# Shaping an antibody around an arginine on a DUF721 protein

An arginine on a helix of the target, a DUF721 domain-containing protein from Bacteroidales, meets both chains of an antibody Fv. The trials below change the heavy chain (HC) and light chain (LC) around it, each starting from the best design so far, called the parent. Every verdict on binding comes from a prediction, and the structures too are computed, not measured.

Target: MKRKKAEPIDNILARYLRHIGLETPLNQYRLINAWALVVGENIAKKTKDIYIKNQTLCVSLQSPALRSDLQMKRQTLIARLNATVGTQVIVDIHFT

Starting design: VH: QVQLQESGAGLVKPSETLSLTCGVAGGSISGYFWSWIRQPPGKGLEWIGEIYENGYTIYNPSLKSRVTISVDTSKSQFSLKLSSVTAADTAVYYCARATSDGLLSVYFGYWGQGTLVTVSS VL: DIQMTQSPSILSASVGDRVTITCRASQSIDSFLAWYQQKPGKAPTLVIYDASKLQSGVPSRFSGTESGTEFTLTISSLQPDDFATYYCQQSRAYPFTFGQGTKLEIK

Co-folded model of the target and the binder:
């Protein structure tokens, strides 16, 4: 019988959470908390509200100029937010 | 200031695997995306891919089938493996990181000095 | 992939000249463009980011502008230290791509 490689505790936890149906809410929580990390502290402070609905990150921002700037960076934002979680959590961002 | 240094074999035989390591000093590897970029002699730059501290990678589709990037945060290192190399893979290989606050900016302000890897019999 | 096409491939100029280097994107990249300077045997160094913003420590004689899909790097009064190869790079979409380079040579 061949010896199996030891798995990191995070992988075991992820499979358990998937089994009991909590992996998706955890990954959504992680993605939302990654917002400040990805956009930086300055932009994070100007974010009024943030949540996920239907694999879309919904972001409310203080100013139209900031909204327009981040809209132009939407593809990179999606890719890097998902990357910080390690899986595809969102497919789109909607700015308001 | 963060400093990056490439290391690895400078000569690789065709069909074998190119393997490089980037050492990161003067700053944390955590909280950033880390890239490999290459430049064939006398030619332009090609982005190979990037890795985040959790091991998540994004690769250039042109190389995706042959490339593996990995990270060891405890050693402040990330690495490149490129399999099945040919003479076309001869290049100077750079490791790099973006300069701006946060992770959104993808403009490379920090580069290693580069290491030439030659693919030859 | 988004192709970045630079012109000219080689530019000969004298100290004190005003020079321009052009980069054209194959599709809209908004302002997601950087300019790099590379001297022989050295790594590239960032000059301009977000199409027009000067990287810290870069002389004010360097500037960047954009119009549609065309981007321009300008050196208002060329200095000896400015003779190098210049690359543009887009970060609008993966994979990130570079122009083929413009070699700026002493005349």
């Amino acid at each position: 019988m061949k010896r199996k490689k030891a798995e990191p505790i995070d992988n075991i936890l992820a499979r358990y959470l998937r089994h009991i149906g909590l992996e998706t809410p955890l990954n959504q929580y992680r993605l939302i908390n990654a917002w400040a990390l990805v956009v930086g502290e300055n932009i994070a402070k100007k974010t009024k509200d943030i949540y996920i609905k239907n694999q879309t990150l919904c972001v409310s921002l203080q100013s139209p100029a900031l909204r327009s700037d981040l809209q132009m960076k939407r593809q990179t934002l999606i890719a890097r937010l998902n990357a910080t979680v390690g899986t595809q959590v969102i497919v789109d961002i909607h700015f308001t | 200031q963060v400093q990056l240094q490439e290391s690895g074999a400078g000569l690789v035989k065709p069909s074998e695997t190119l393997s490089l390591t980037c050492g990161v000093a003067g700053g944390s590897i955590s909280g950033y995306f880390w890239s490999w970029i290459r430049q064939p002699p006398g030619k332009g730059l090609e982005w190979i891919g990037e890795i985040y501290e959790n091991g998540y990678t994004i690769y250039n589709p042109s190389l995706k089938s042959r490339v593996t990037i990995s990270v060891d945060t405890s050693k402040s290192q990330f690495s490149l493996k490129l399999s099945s190399v040919t003479a076309a893979d001869t290049a100077v290989y750079y490791c790099a990181r973006a300069t701006s606050d946060g992770l959104l900016s993808v403009y490379f302000g920090y580069w290693g000095q580069g290491t030439l890897v030659t693919v030859s019999s | 992939d988004i192709q970045m096409t630079q012109s000219p491939s080689i530019l000969s100029a004298s100290v004190g000249d005003r020079v321009t280097i052009t980069c054209r994107a194959s599709q809209s990249i908004d302002s997601f463009l950087a300019w790099y300077q590379q001297k022989p045997g050295k790594a590239p160094t960032l000059v301009i980011y977000d199409a027009s913003k000067l990287q810290s420590g870069v002389p004010s004689r360097f500037s960047g502008t954009e119009s549609g899909t065309e981007f321009t790097l300008t050196i208002s009064s060329l200095q000896p230290d400015d003779f190098a190869t210049y690359y543009c790079q887009q970060s609008r979409a993966y994979p990130f791509t570079f122009g083929q380079g413009t070699k700026l040579e002493i005349k």

Numbering runs sequentially along each chain, and residues without an HC or LC label belong to the target.

The arginine is R80. It forms a salt bridge with HC E50, lies against HC F33 and HC V106, and hydrogen-bonds to LC Y94 and the backbone of HC L103.

## The helix end and the surface around K73

Trial 1 pairs HC N54→D with LC D30→N. The HC asparagine hydrogen-bonds to the backbone of A83 and T84, and the LC aspartate rests on M72. Predicted affinity decreases, and the parent stays. The variant has no reliable pose, but carbonyls exposed at a helix end would plausibly repel a carboxylate.

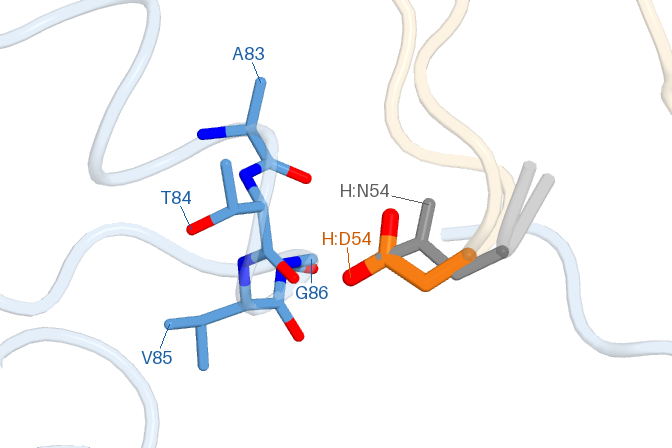
HC N54→D beside A83 and T84, with the old side chain gray, the new one orange and target residues blue. Only one of the repeated predictions is pictured each time, with dashes for its possible hydrogen bonds; the discussion ignores those that don't recur across predictions.

Trial 2 makes the swap HC L104→Y, replacing a leucine that lies against K73 and L77. It ranks worse. Its contacts are uncertain, though the ring may be too bulky here.

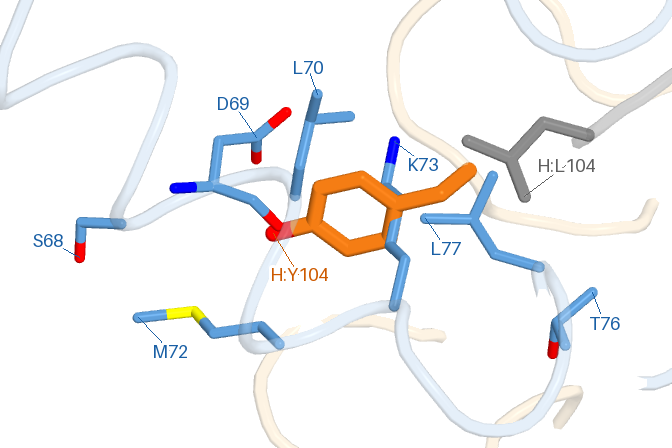
HC L104→Y near K73 and L77, overlaid on the parent's pose.

Trial 3 combines LC D30→N and LC F32→Y, where the old residues touch M72 and K73, respectively. The pair is predicted to strengthen binding and is carried forward. Both new side chains keep those contacts and hydrogen-bond to D69, the tyrosine to its backbone. Donors probably suit this acidic spot. Since LC D30→N also features in trial 1, suspicion there leans toward HC N54→D.

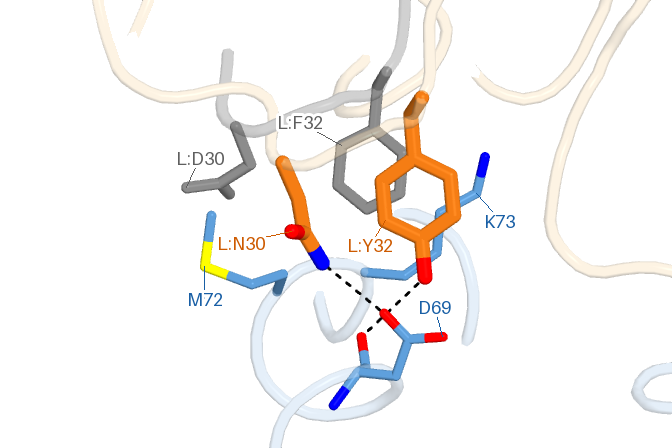
LC D30→N and LC F32→Y with D69, M72 and K73.

## Along the R80 helix

Trial 4 introduces LC A93→V and LC Y94→R. The alanine grazes T76, while the tyrosine covers T76 and A79 and hydrogen-bonds to R80. Predicted affinity decreases sharply. No dependable pose emerges, but trading an R80 partner for another positive charge is a likely cost.

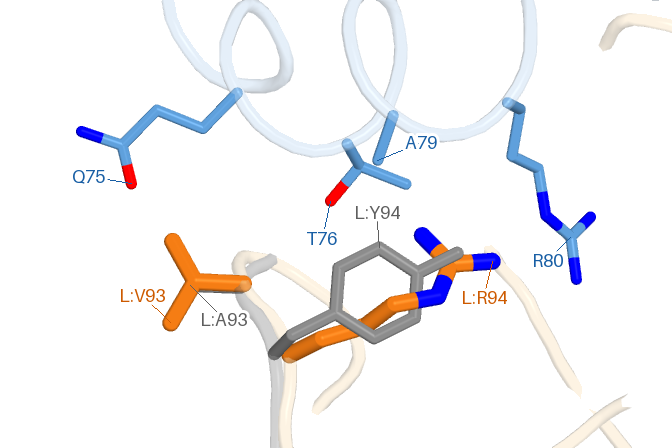
LC A93→V and LC Y94→R near T76, A79 and R80, overlaid on the parent's pose.

Trial 5 tests HC I58→V with LC R92→E. The isoleucine touches A79; the arginine lies along M72, bonds to its backbone, and uses its own backbone to bond to T76. These swaps are predicted to impair binding. Valine makes no lasting contact, glutamate only brushes T76, and other residues lose contacts with M72, T76 and T84. Both replacements may lack the necessary reach.

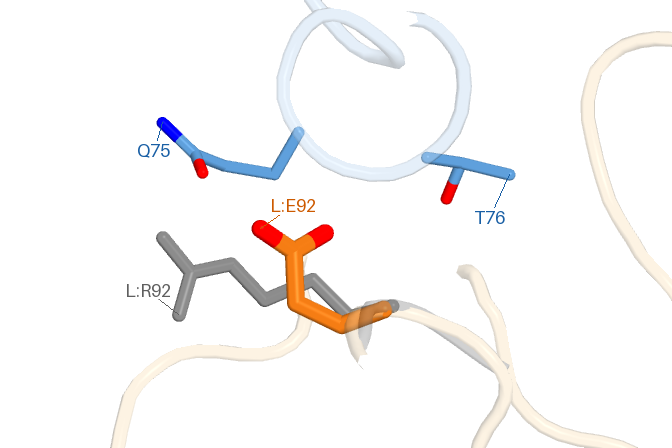
LC R92→E beside Q75 and T76, with the parent overlaid on the variant's pose.

## The L37–G40 stretch

Trial 6 joins HC Y52→I to HC G102→Q. The tyrosine leans on T84, and the glycine skims L37 through G40. The variant ranks far worse and cannot be placed with confidence. Loss of the ring, crowding by glutamine, or both could be responsible.

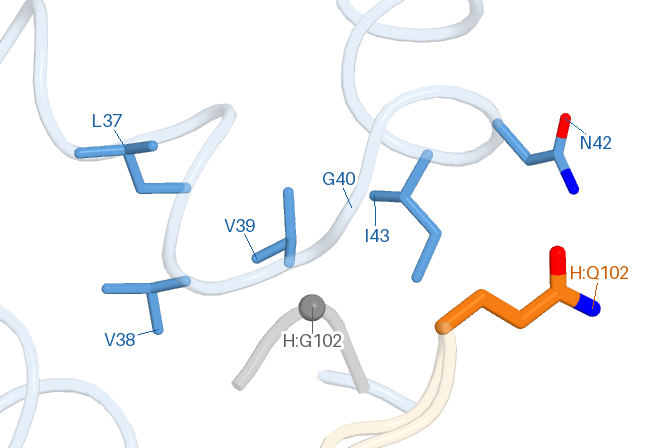
HC G102→Q near L37 through G40, overlaid on the parent's pose.

In trial 7, HC D101→Y replaces a residue with no consistent target contact. Predicted affinity is essentially unchanged, so the parent stays. The tyrosine reaches L37 and hydrogen-bonds to T84, and these contacts do not explain the lack of gain.

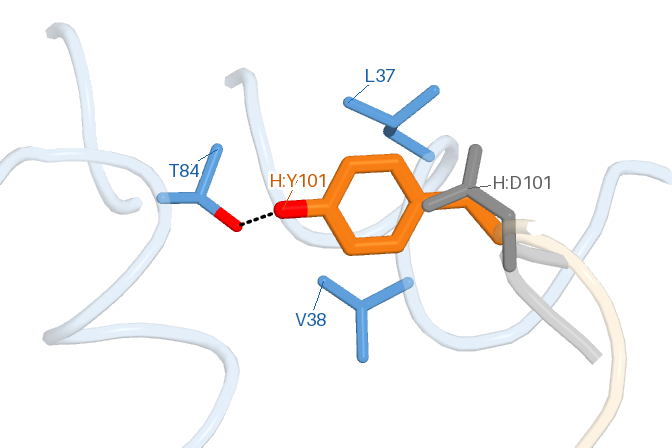
HC D101→Y with L37, V38 and T84.

Trial 8 makes HC G102→N alone, at the glycine that skims L37 through G40. Predicted affinity increases greatly, and the swap joins the parent. Asparagine settles against V39 and G40, while LC Y32 gains packing with D69. A short amide seems to fill space that glycine leaves empty.

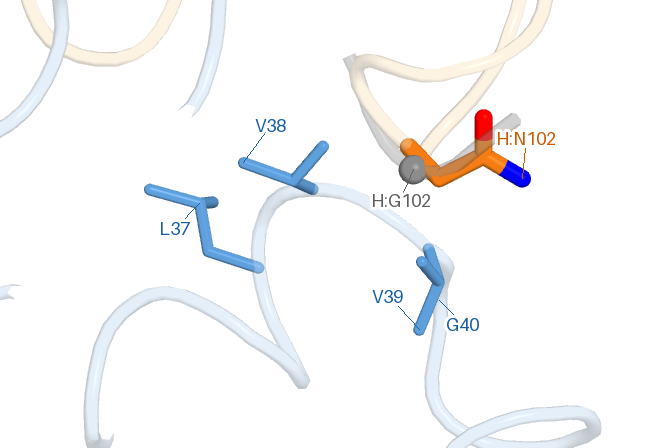
HC G102→N beside L37, V38, V39 and G40.

## The heavy-chain rings and the contact with L77

Trial 9 adds a hydroxyl, through HC F33→Y, to the ring lying against R80 and A83. This is predicted to weaken binding severely. Without a trustworthy pose the reason is tentative, but the hydroxyl may find neither room nor a partner.

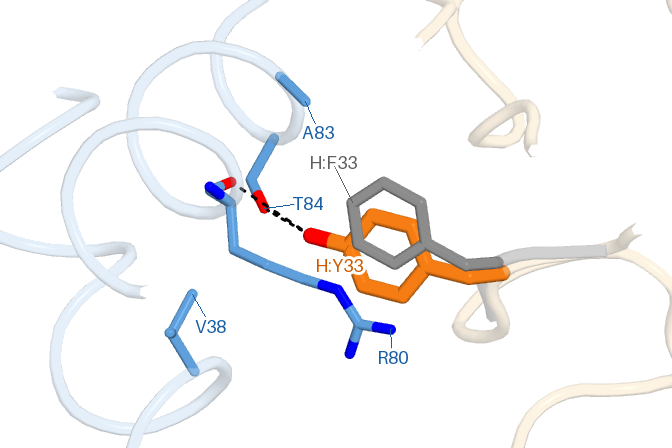
HC F33→Y among V38, R80, A83 and T84.

Trial 10 tries HC L104→I. Besides touching K73 and L77, the leucine hydrogen-bonds through its backbone to V38 and K73. The variant ranks about the same and is not kept. Isoleucine preserves these contacts and adds packing with V38 and T76, suggesting that an aliphatic side chain of equal size serves equally well.

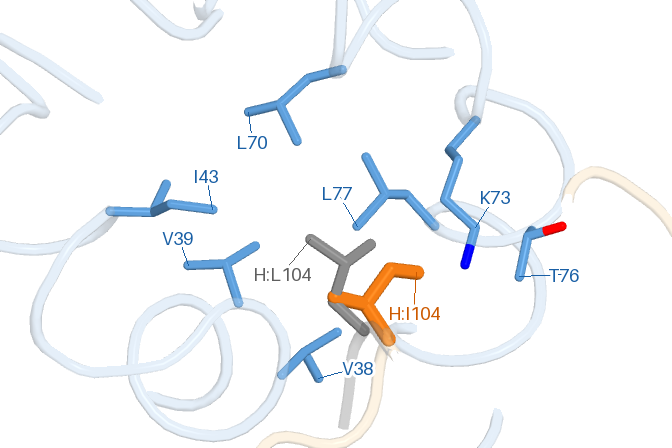
HC L104→I among V38, K73, T76 and L77.

Trial 11 couples HC Y52→F with HC Y56→Q. The first tyrosine touches T84, and the second spans A83, G86 and T87. Together the swaps are predicted to impair binding. Phenylalanine retains T84, but glutamine misses T87, and LC Y32 loses its packing with D69. Reduced coverage of the target's loop may outweigh new contacts elsewhere with T84 and L70.

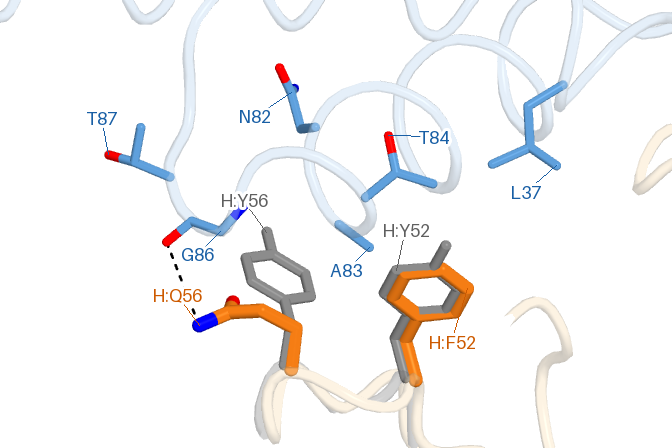
HC Y52→F and HC Y56→Q near A83, T84, G86 and T87.

Trial 12 brings HC N54→T and LC A93→D. The asparagine bonds to the backbone of A83 and T84, while the alanine grazes T76. Predicted affinity increases, and both swaps pass into the parent. Threonine keeps the A83 bond and exchanges the other for packing against V85 and G86; HC Y52 gains A83 and HC Y56 gains N82. The aspartate only brushes Q75 and T76. A closer fit at the helix end is plausible, though neither swap is tested alone.

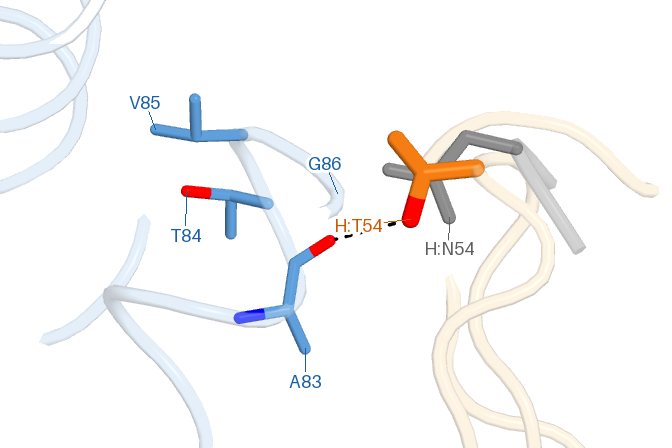
HC N54→T beside A83 through G86.

Trial 13 applies HC F33→L and HC Y52→V to rings that both touch A83, the first also meeting R80 and the second T84. A large decrease in predicted affinity follows. The pose is unresolved, but smaller aliphatic groups probably cannot cover this helix as the rings do.

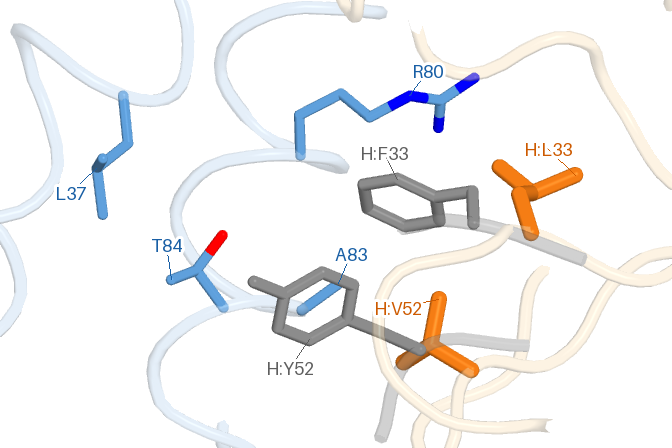
HC F33→L and HC Y52→V near R80, A83 and T84.

Trial 14, HC L104→G, concerns the side chain resting on K73 and L77. The design ranks worse. That packing disappears, a backbone bond shifts from V38 to V39, and HC L103 lets go of L37. New contacts with L37, N42 and R80 apparently fail to compensate, so the leucine may also hold its loop in register.

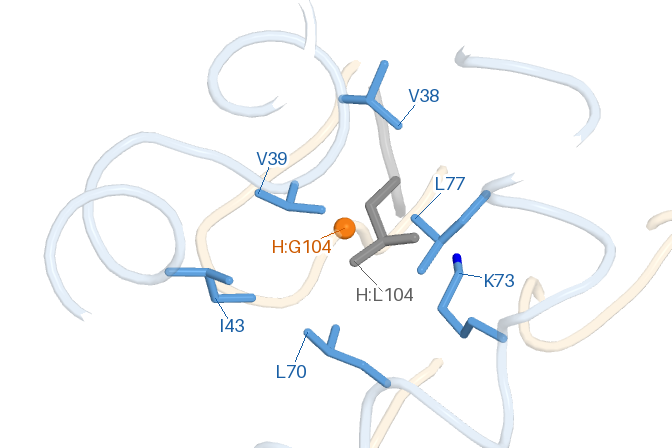
HC L104→G among V38, V39, K73 and L77.

Trial 15 combines HC Y56→W, at the ring spanning N82, A83, G86 and T87, with HC L104→S, at the leucine on K73 and L77. The combination is predicted to weaken binding. Tryptophan exchanges N82 for Q88, while serine loses the backbone bonds and scarcely reaches K73. Losing the leucine is the likelier cause, given trial 14.

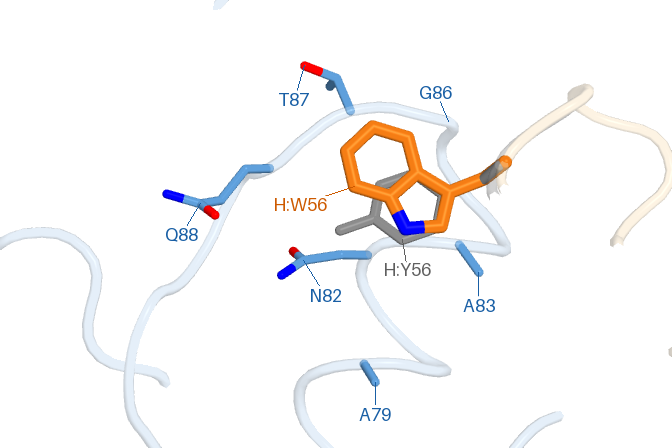
HC Y56→W near N82, A83, G86, T87 and Q88.

## The whole interface

The best design comes from trial 12 and ranks far better than the start, with a confidently predicted interface. It carries HC N54→T, HC G102→N, LC D30→N, LC F32→Y and LC A93→D.

Final design: VH: QVQLQESGAGLVKPSETLSLTCGVAGGSISGYFWSWIRQPPGKGLEWIGEIYETGYTIYNPSLKSRVTISVDTSKSQFSLKLSSVTAADTAVYYCARATSDNLLSVYFGYWGQGTLVTVSS VL: DIQMTQSPSILSASVGDRVTITCRASQSINSYLAWYQQKPGKAPTLVIYDASKLQSGVPSRFSGTESGTEFTLTISSLQPDDFATYYCQQSRDYPFTFGQGTKLEIK

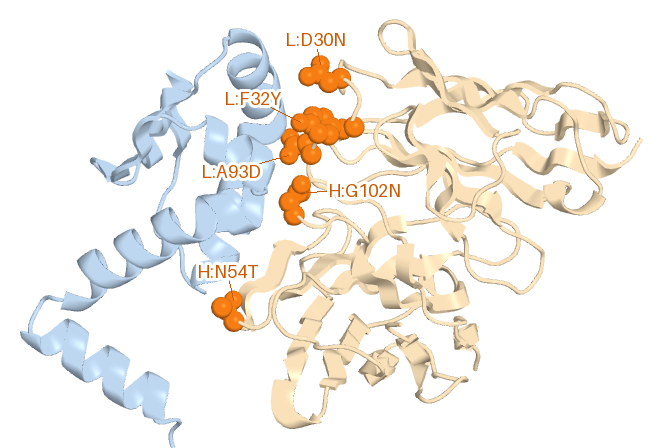
The final complex, with the target pale blue, the binder pale orange and side chains changed from the start as orange spheres.

The predictions favor keeping R80 surrounded by the phenyl ring of HC F33, the tyrosine at LC 94 and the acid of HC E50, although that salt bridge is never varied. They favor tyrosines at HC 52 and HC 56 near the helix end, leucine or isoleucine at HC 104, and asparagine at HC 102, the only gain traced to a single swap. Paired swaps support threonine at HC 54, donors facing D69 at LC 30 and LC 32, and retaining HC I58 and LC R92.

They disfavor a hydroxyl on HC F33 and an aromatic or very small residue at HC 104. With less certainty, they also argue against an acid at HC 54, a positive charge at LC 94, and aliphatic replacements for the rings at HC 33 and HC 52.